# Fitting a nanobody to an MBL fold metallo-hydrolase

The starting design is a nanobody that rests its three CDR loops and part of its framework against the loops and helices of an MBL fold metallo-hydrolase from Bacteroidaceae. Every structure and binding outcome here is a computed prediction, not a measurement.

The target, possibly a single domain of the protein: MKIKKFEFNMFPVNCYVLSDETKEAVIIDAGCFYEEEKQALKRYIDSNNLTVKHLLNTHLHLDHIFGNPFLLQEYGLKAEANQADEFWLEQAPAQSRMFGFQLPEAPVPLGKYICDGDIITF

The starting nanobody: EVQLVESGGGLVQPGGSLRLSCAASGRSISTYVMGWFRQAPGQEREFVALINWDGRKIDYSDSAKGRFTISRDNAKNTVYLQMNSLKPEDTGVYFCAAITSYDGFGFYWGQGTQVTVSS

Backbone model:
Amino acid sequence: MKIKKFEFNMFPVNCYVLSDETKEAVIIDAGCFYEEEKQALKRYIDSNNLTVKHLLNTHLHLDHIFGNPFLLQEYGLKAEANQADEFWLEQAPAQSRMFGFQLPEAPVPLGKYICDGDIITF
Amino acid sequence: EVQLVESGGGLVQPGGSLRLSCAASGRSISTYVMGWFRQAPGQEREFVALINWDGRKIDYSDSAKGRFTISRDNAKNTVYLQMNSLKPEDTGVYFCAAITSYDGFGFYWGQGTQVTVSS
């Protein structure tokens, strides 16, 4: 298994891309905010011919989800996270506007809920 | 809870300079991303500048780049905005913000200081 770490945005947030010999991958906490950060993540995925199977968020705070709309647009990925954090998505549009960043008209909905102790295979 | 009080606003002619200060109390700002935002009458509050907790990352709005400088002094629990080459469109109420991701993402706001740029 290969692990690629990015450090994104002002806070900062660690983003992890996990992959293996099958070229299947998982992205954890896509905090890419700036255009160069989004392009760095895209270049890594594309140049390594990765197929991303899961986008996971450990937290749904704004700084952990900046890149989720980008990944939905580029790869059709919807984030998977603990349902207890879903309420943060309602606050994200107002907070994002303060940084000059526009989320999609509605918050990107979760594609799947996950619980503590769940196993993700790929 | 962190409390923020801005000062240094005032009336200035176009081309002039002002230095805003944001004094924090209640908690140290050393763990916050700090920022300056402004609001003109009838407009939404807009981003001006951000500085991360140790000062190594700084971001400016397009309108502020090259004219404004954000800085922080964590020992004095204070954030500054040096504003040079002021223009009438810089007029507004300037707010200091402390932004945390420690207990969840959130903003703590000051009450604002008025900046008026007019002949």
């Amino acid at each position: 298994m290969k692990i690629k770490k990015f450090e994104f945005n002002m806070f900062p947030v660690n983003c992890y891309v996990l992959s293996d010999e099958t070229k299947e991958a998982v992205i954890i906490d896509a905090g890419c905010f700036y255009e160069e950060e989004k392009q760095a993540l895209k270049r890594y995925i594309d140049s390594n011919n990765l197929t991303v199977k899961h986008l996971l968020n450990t937290h749904l705070h704004l700084d952990h989800i900046f890149g989720n709309p980008f990944l939905l647009q580029e790869y059709g990925l919807k984030a998977e996270a603990n349902q207890a954090d879903e309420f943060w998505l309602e606050q994200a549009p107002a907070q994002s506007r303060m940084f000059g960043f526009q989320l999609p008209e509605a918050p990107v909905p979760l594609g799947k809920y996950i619980c503590d102790g769940d196993i993700i295979t790929f | 809870e962190v409390q923020l009080v801005e000062s240094g606003g005032g009336l200035v002619q176009p081309g002039g300079s002002l230095r805003l200060s944001c004094a924090a109390s209640g908690r140290s700002i050393s763990t916050y991303v700090m920022g300056w935002f402004r609001q003109a009458p009838g407009q939404e509050r807009e981003f001006v500048a951000l500085i991360n907790w140790d000062g190594r990352k700084i971001d400016y709005s397009d309108s502020a780049k090259g004219r404004f400088t954000i800085s922080r002094d964590n020992a004095k629990n204070t954030v500054y905005l040096q504003m040079n080459s002021l223009k009438p469109e810089d007029t507004g109420v300037y707010f200091c913000a402390a932004i945390t991701s420690y207990d969840g993402f959130g903003f703590y706001w000051g009450q604002g200081t008025q900046v008026t740029v007019s002949s």

Residues are numbered sequentially along each chain, without an antibody numbering scheme.

The modelled interface is largely hydrophobic. The binder's Val33, Leu50, Ile99 and Phe105 cover a patch formed by target Met10, Phe11 and Phe99, while its Phe37, Phe107 and Trp109 gather around target Met98. Hydrogen bonds link binder Lys57 to the backbone of target Asn9, binder Asp59 to target Tyr34, and binder Ser101 to target Asp63.

Each trial makes substitutions in the best binder so far, called the reference.

## 1. Ile99→Leu

Versus the reference, the Ile99→Leu variant is predicted to be a much weaker binder. In CDR3, Ile99 lies against target Phe11 and Phe99, and the variant has no reliable pose. Leucine is just as large and hydrophobic, so the position of the branch probably matters. The starting design remains the reference.

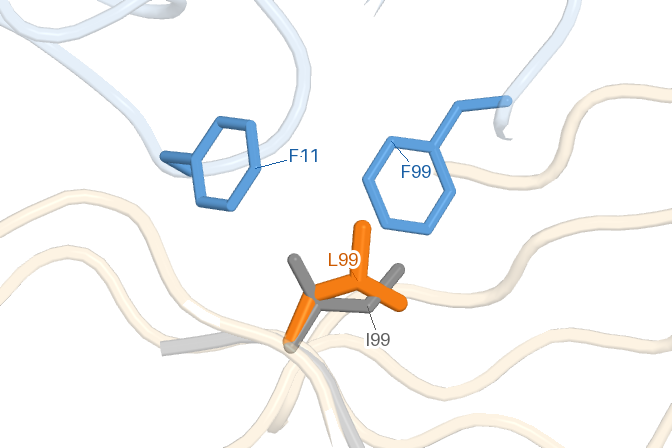
Ile99→Leu, with the old side chain in gray, the new one in orange, and target Phe11 and Phe99 in blue. Dashes in these pictures mark polar contacts in a single prediction; the discussion ignores those that don't recur across predictions.

## 2. Phe107→Trp

The Phe107→Trp mutant is expected to bind less avidly than the reference. Phe107, also in CDR3, touches target Met98 and Phe99. The larger ring may be hard to accommodate in this design, but the variant's placement is too uncertain to tell. It is set aside.

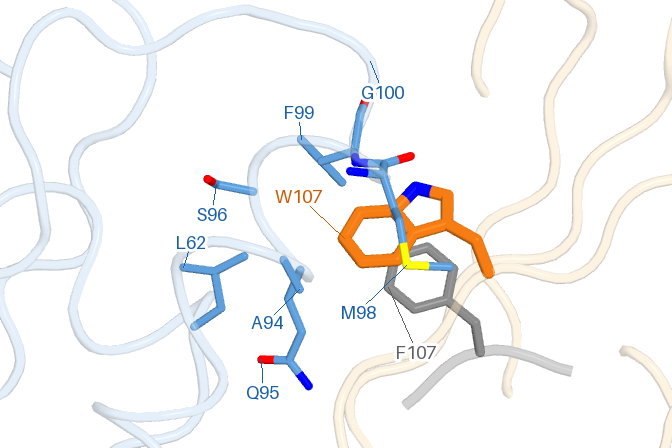
Phe107→Trp beside target Gln95, Met98 and Phe99.

## 3. Ser101→Tyr

It would seem that Ser101→Tyr leaves predicted affinity lower. The small CDR3 serine hydrogen-bonds to target Asp63. Tyrosine also has a hydroxyl, but at the far end of a bulky ring that may not fit here. No dependable pose confirms this, and the reference stands.

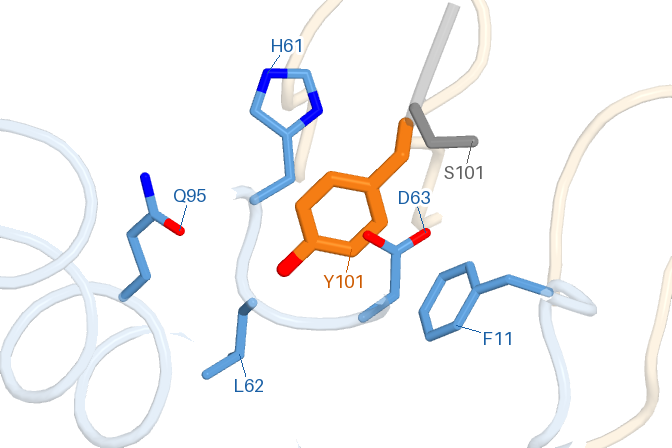
Ser101→Tyr near target His61, Leu62 and Asp63.

## 4. Leu50→Arg and Ser101→Asp

Judged against the reference, the variant with Leu50→Arg and Ser101→Asp has a firmer modelled hold. In CDR2, Leu50 touches target Met10 and Phe99, whereas arginine hydrogen-bonds to the backbone of target Phe99 and lies against target Phe101. In CDR3, Asp101 trades serine's bond to target Asp63 for one to target His61. It touches both, although the nearby negative charge of Asp63 is a possible cost.

Elsewhere, binder Phe37 shifts from target Met98 to Phe99, binder Phe47 meets target Gly100, and binder Asn52 meets target Met10. This trial cannot divide the credit between the substitutions, and both enter the new reference.

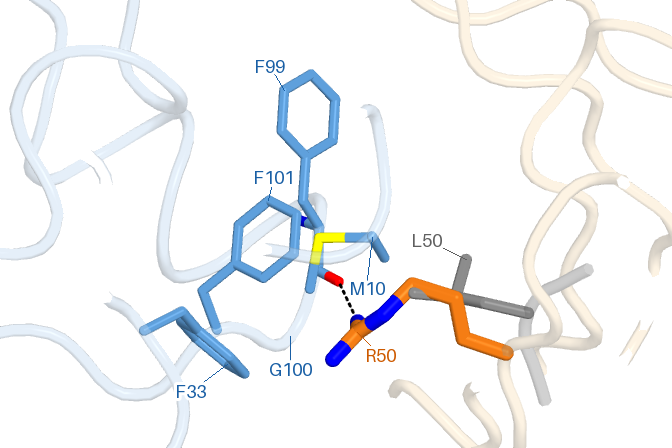
Leu50→Arg with target Met10, Phe99, Gly100 and Phe101.

## 5. Asp59→Tyr

Against the target, the Asp59→Tyr variant is predicted to perform far worse than the reference. Asp59 in CDR2 rests against target Tyr34 and hydrogen-bonds to it. A large neutral ring probably cannot reproduce that arrangement, though the variant cannot be placed with confidence. Asp59 stays.

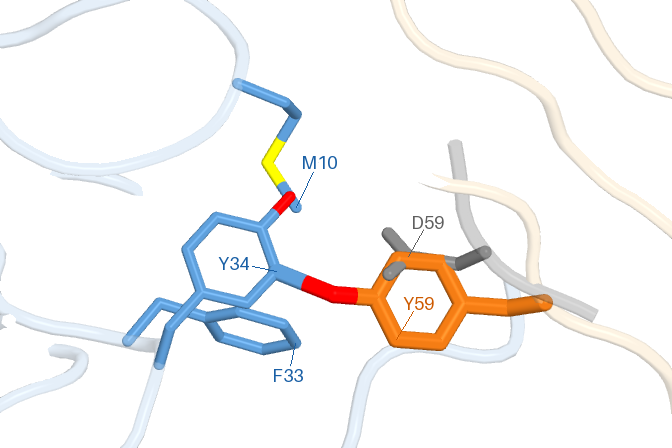
Asp59→Tyr beside target Met10, Phe33 and Tyr34.

## 6. Arg50→Tyr

The Arg50→Tyr variant is computed to be much the weaker binder of the two, and the reference stands. No trustworthy pose emerges. A rigid ring is plausibly a poor replacement for the flexible arginine that reaches the backbone of target Phe99.

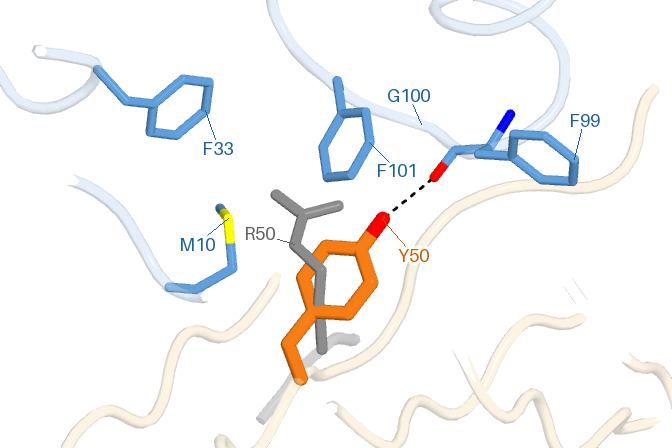
Arg50→Tyr near target Met10, Phe99 and Phe101.

## 7. Phe105→Gln

The Phe105→Gln mutant is expected to bind less tightly than the reference. In CDR3, Phe105 nestles among target Phe11, Leu62, Asp63, Phe99 and Phe101, while glutamine finds no lasting contact. Binder Asp101 also stops leaning on target His61. Binder Arg50 gains contact with target Met10 and a bond to the backbone of target Gly100, but this apparently cannot make up for vacating a mostly hydrophobic site. Phe105 stays.

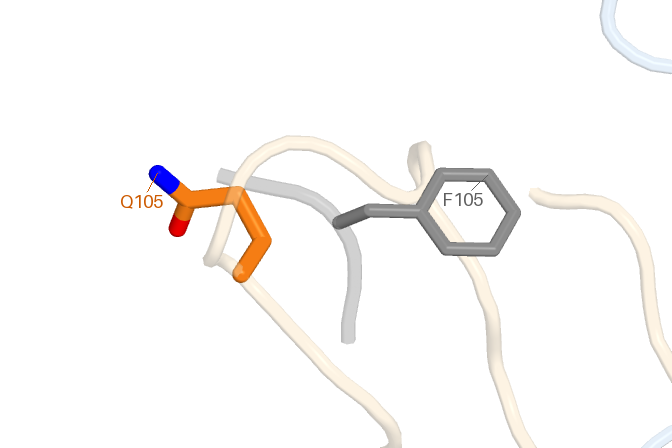
Phe105→Gln, with the old binder laid onto the new pose and no target residue close enough to be drawn.

## 8. Arg50→Trp and Asn52→Ala

Together, Arg50→Trp and Asn52→Ala leave predicted affinity far lower. In the reference, Arg50 engages target Phe99 and Phe101, and its CDR2 neighbor Asn52 touches target Met10. Either loss could matter, and the variant yields no reliable structure to inspect. Neither substitution is kept.

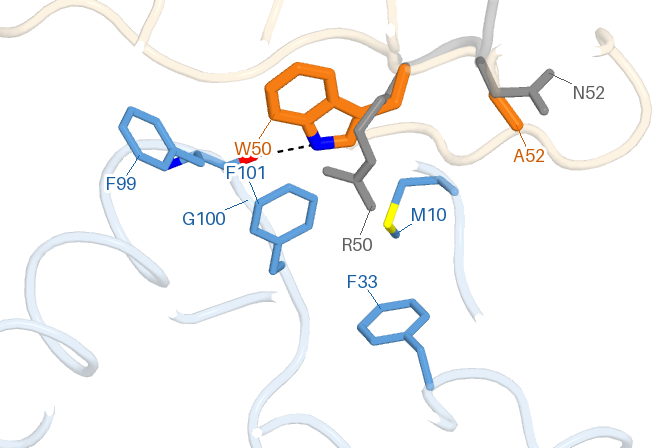
Arg50→Trp and Asn52→Ala with target Met10, Phe33, Phe99 and Phe101.

## 9. Phe105→Pro

The Phe105→Pro variant performs worse than the reference in the predictions. Proline touches target His61, Leu62 and Phe99 but lacks phenylalanine's contacts with target Phe11, Asp63 and Phe101. Its small ring probably fills too little of the site and may also constrain the loop. The reference is unchanged.

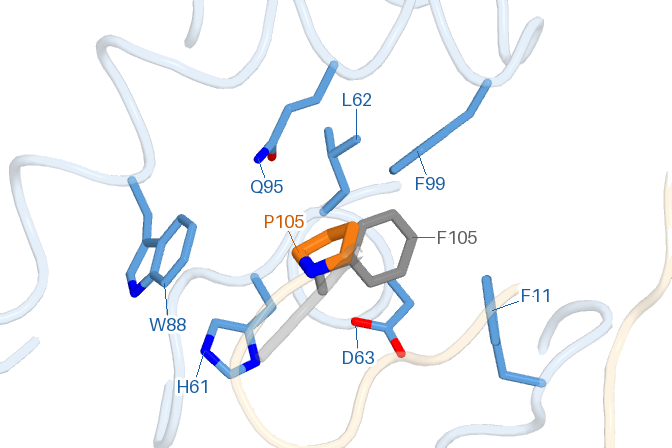
Phe105→Pro among target Phe11, His61, Leu62 and Phe99.

## 10. Phe105→Trp

Judged against the reference, the Phe105→Trp variant's predicted hold is firmer. Tryptophan keeps contact with target Phe11, Leu62 and Asp63, and exchanges target Phe99 and Phe101 for His61 and Trp88. It also hydrogen-bonds to target Gln95. A broad aromatic face with an NH donor seems to suit this mix of hydrophobic and polar neighbors. Trp105 joins the reference.

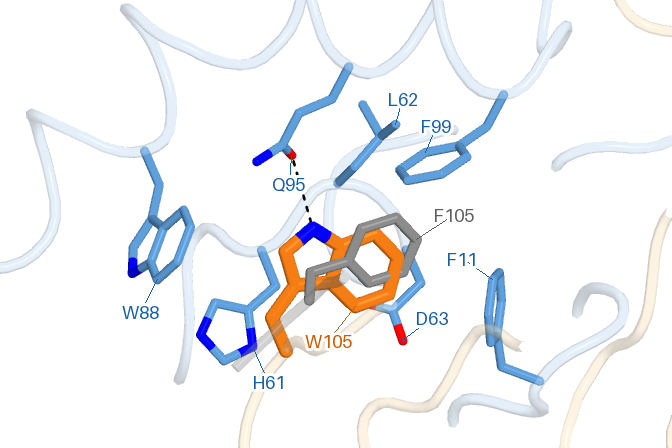
Phe105→Trp among target Phe11, His61, Trp88 and Gln95.

## 11. Lys57→Ser

Versus the reference, the Lys57→Ser variant is predicted to be the weaker binder. In CDR2, Lys57 now runs along target Asn9, Met10 and Tyr34 and forms a salt bridge with target Glu37. Serine only grazes Tyr34 and is probably too short to cover this surface. Lys57 stays.

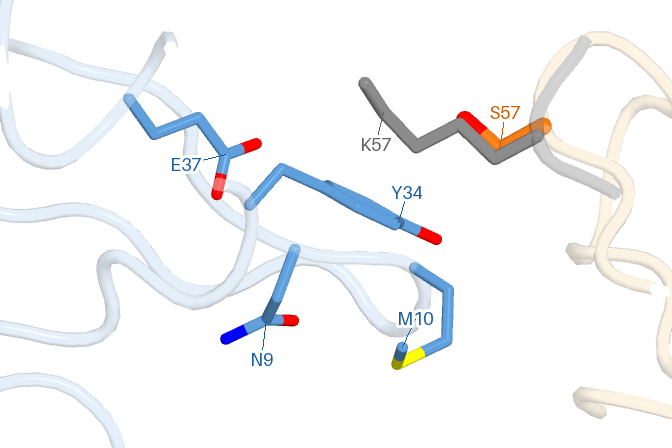
Lys57→Ser beside target Asn9, Met10, Tyr34 and Glu37.

## 12. Lys57→Phe

The Lys57→Phe mutant is expected to bind about as well as the reference. The ring retains contact with target Met10 and Tyr34 but gives up Asn9 and the salt bridge to Glu37. Alongside the serine result, this suggests that enough nonpolar surface can stand in for the charge pair. With no clear gain, the reference keeps lysine.

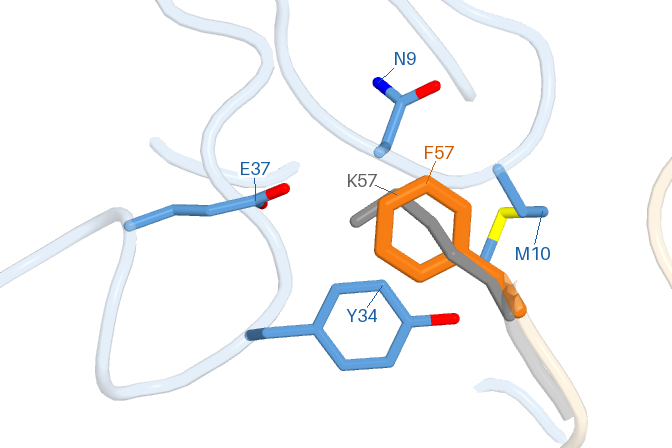
Lys57→Phe beside target Asn9, Met10, Tyr34 and Glu37.

## 13. Asp101→Phe

It would seem that Asp101→Phe lowers computed affinity. The ring touches target Phe11, His61, Leu62, Asp63 and Phe99, and removes the like charge near Asp63. However, the hydrogen bond to His61 disappears, and binder Trp105 loses its contact with target Asp63 and its bond to target Gln95. The two rings may compete for the same space, so Asp101 seems the better fit, and it stays.

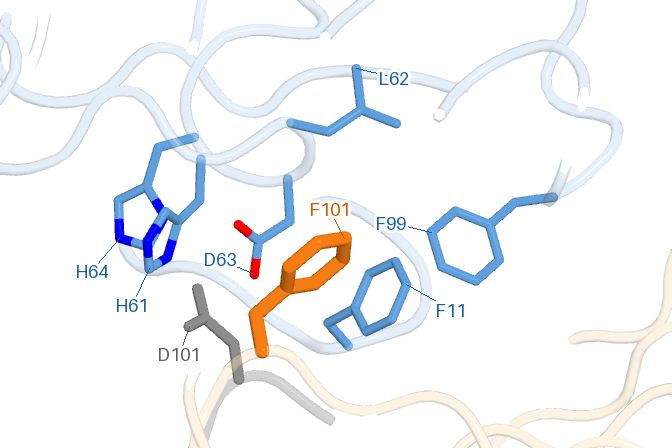
Asp101→Phe near target Phe11, His61, Asp63 and Phe99.

## 14. Arg50→Pro and Phe107→Arg

With Arg50→Pro and Phe107→Arg, the modelled hold is far looser than the reference's. Proline cannot supply arginine's hydrogen bond to the backbone of target Phe99, and binder position 107 gains a charge where a ring met that same residue. The pose is uncertain and neither substitution is isolated, so the cause remains open. Both are dropped.

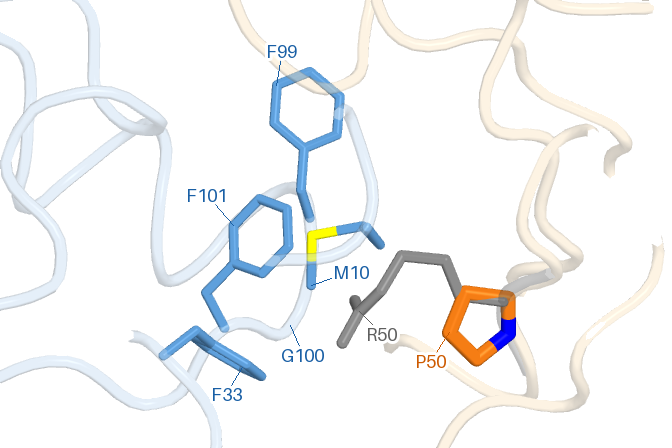
Arg50→Pro, with the variant laid onto the earlier design's pose near target Phe99, Gly100 and Phe101.

## 15. Arg50→Leu

Against the target, the Arg50→Leu variant is predicted to perform far worse than the reference. The original leucine returns to target Met10 and Phe99, without arginine's backbone bond or its contact with target Phe101. Binder Phe37 regains target Met98, and binder Phe47 leaves target Gly100 for a backbone-to-backbone bond with Met98. Binder Lys57 loses its packing against target Asn9 and Tyr34.

This reversal isolates Arg50 and supports its importance in the present design, perhaps because it sets how the nanobody sits. It stays.

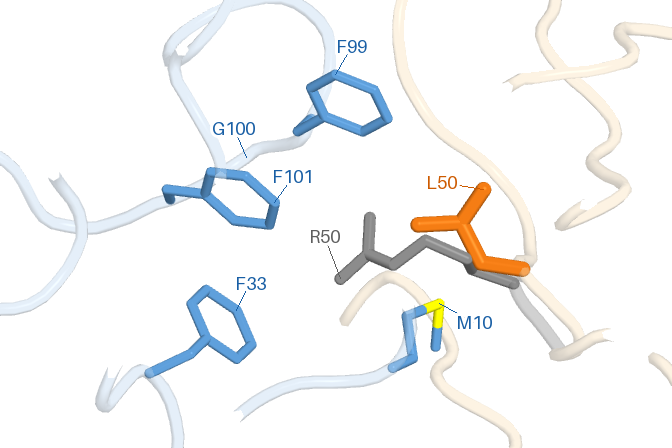
Arg50→Leu with target Met10, Phe99, Gly100 and Phe101.

## 16. Phe107→Trp

Versus the current reference, the Phe107→Trp variant is predicted to be the stronger binder. Phe107 here touches only target Phe99, while tryptophan extends along the helix to Gln95 and Met98 as well. The same substitution fares worse in trial 2, without binder Arg50, Asp101 and Trp105. Those changes may position the loop so that the larger ring fits. Trp107 is carried forward.

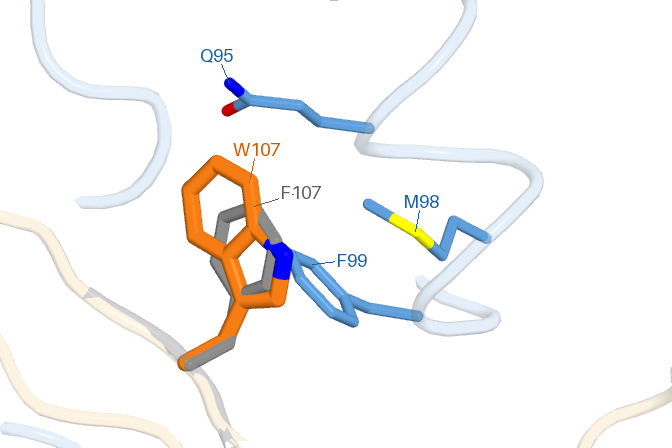
Phe107→Trp against target Gln95, Met98 and Phe99.

## 17. Asp59→Asn

The Asp59→Asn mutant is expected to bind far less avidly than the reference. Asparagine still hydrogen-bonds to target Tyr34 but no longer rests against it. Binder Lys57 also loses target Asn9, Met10 and its salt bridge to Glu37. The two side chains are similar in size, so aspartate's charge may help organize this part of CDR2. Asp59 is retained.

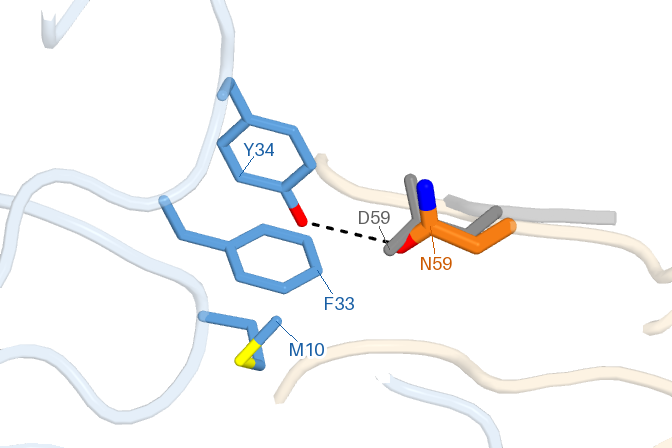
Asp59→Asn beside target Met10, Phe33 and Tyr34.

## 18. Ile99→Thr

Ile99→Thr appears to leave predicted affinity much lower. Isoleucine sits against target Phe11 and Phe99, whereas threonine merely brushes Phe11. Binder Arg50 gains target Met10, but binder Asp101, Trp107 and Trp109 lose packing against target His61, Gln95 and Met98, respectively. Threonine branches like isoleucine but is probably too small and polar for these rings. Ile99 stays.

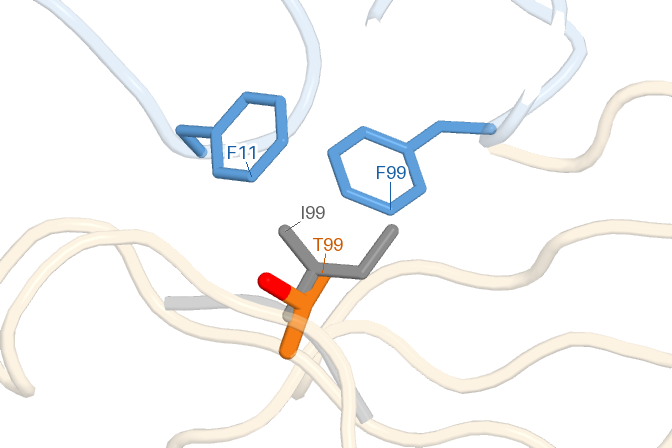
Ile99→Thr against target Phe11 and Phe99.

## The final design and what the target wants

The best design is the reference from trial 16, which carries Leu50→Arg, Ser101→Asp, Phe105→Trp and Phe107→Trp. It is predicted to bind far better than the start, and its interface is modelled with confidence.

Its sequence: EVQLVESGGGLVQPGGSLRLSCAASGRSISTYVMGWFRQAPGQEREFVARINWDGRKIDYSDSAKGRFTISRDNAKNTVYLQMNSLKPEDTGVYFCAAITDYDGWGWYWGQGTQVTVSS

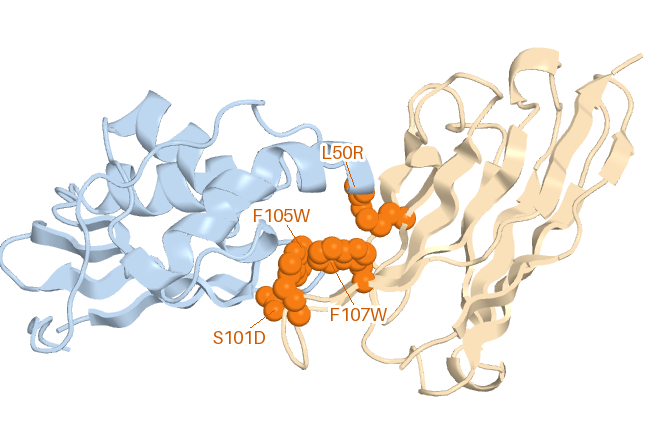
The whole final complex, with the target in pale blue, the binder in pale orange and the side chains that differ from the start as orange spheres.

In CDR3, the predictions favor closely fitted hydrophobic side chains. Binder position 99 does best with isoleucine against target Phe11 and Phe99, and even leucine is costly. Position 105 favors tryptophan, which reaches target Trp88 and bonds to Gln95, while glutamine and proline fall short. Tryptophan at binder position 107 covers target Gln95, Met98 and Phe99, but helps only in the later design. At binder position 101, a small hydrogen-bonding residue is favored over an aromatic one, although aspartate's advantage over serine is never isolated.

In CDR2, the predictions favor Arg50 reaching the backbone of target Phe99 and Asp59 meeting target Tyr34. Every variant that replaces either fares far worse. Binder position 57 is more tolerant, accepting lysine or phenylalanine across target Met10 and Tyr34, but not the short serine. Binder Val33, Phe37, Phe47 and Trp109 add hydrophobic contact from CDR1 and the framework, though none is varied.

Overall, the predictions argue against shrinking the side chains that cover the target's aromatic patch, putting bulky rings at binder positions 50, 59 or 101, and assuming that a chemically similar substitution is harmless.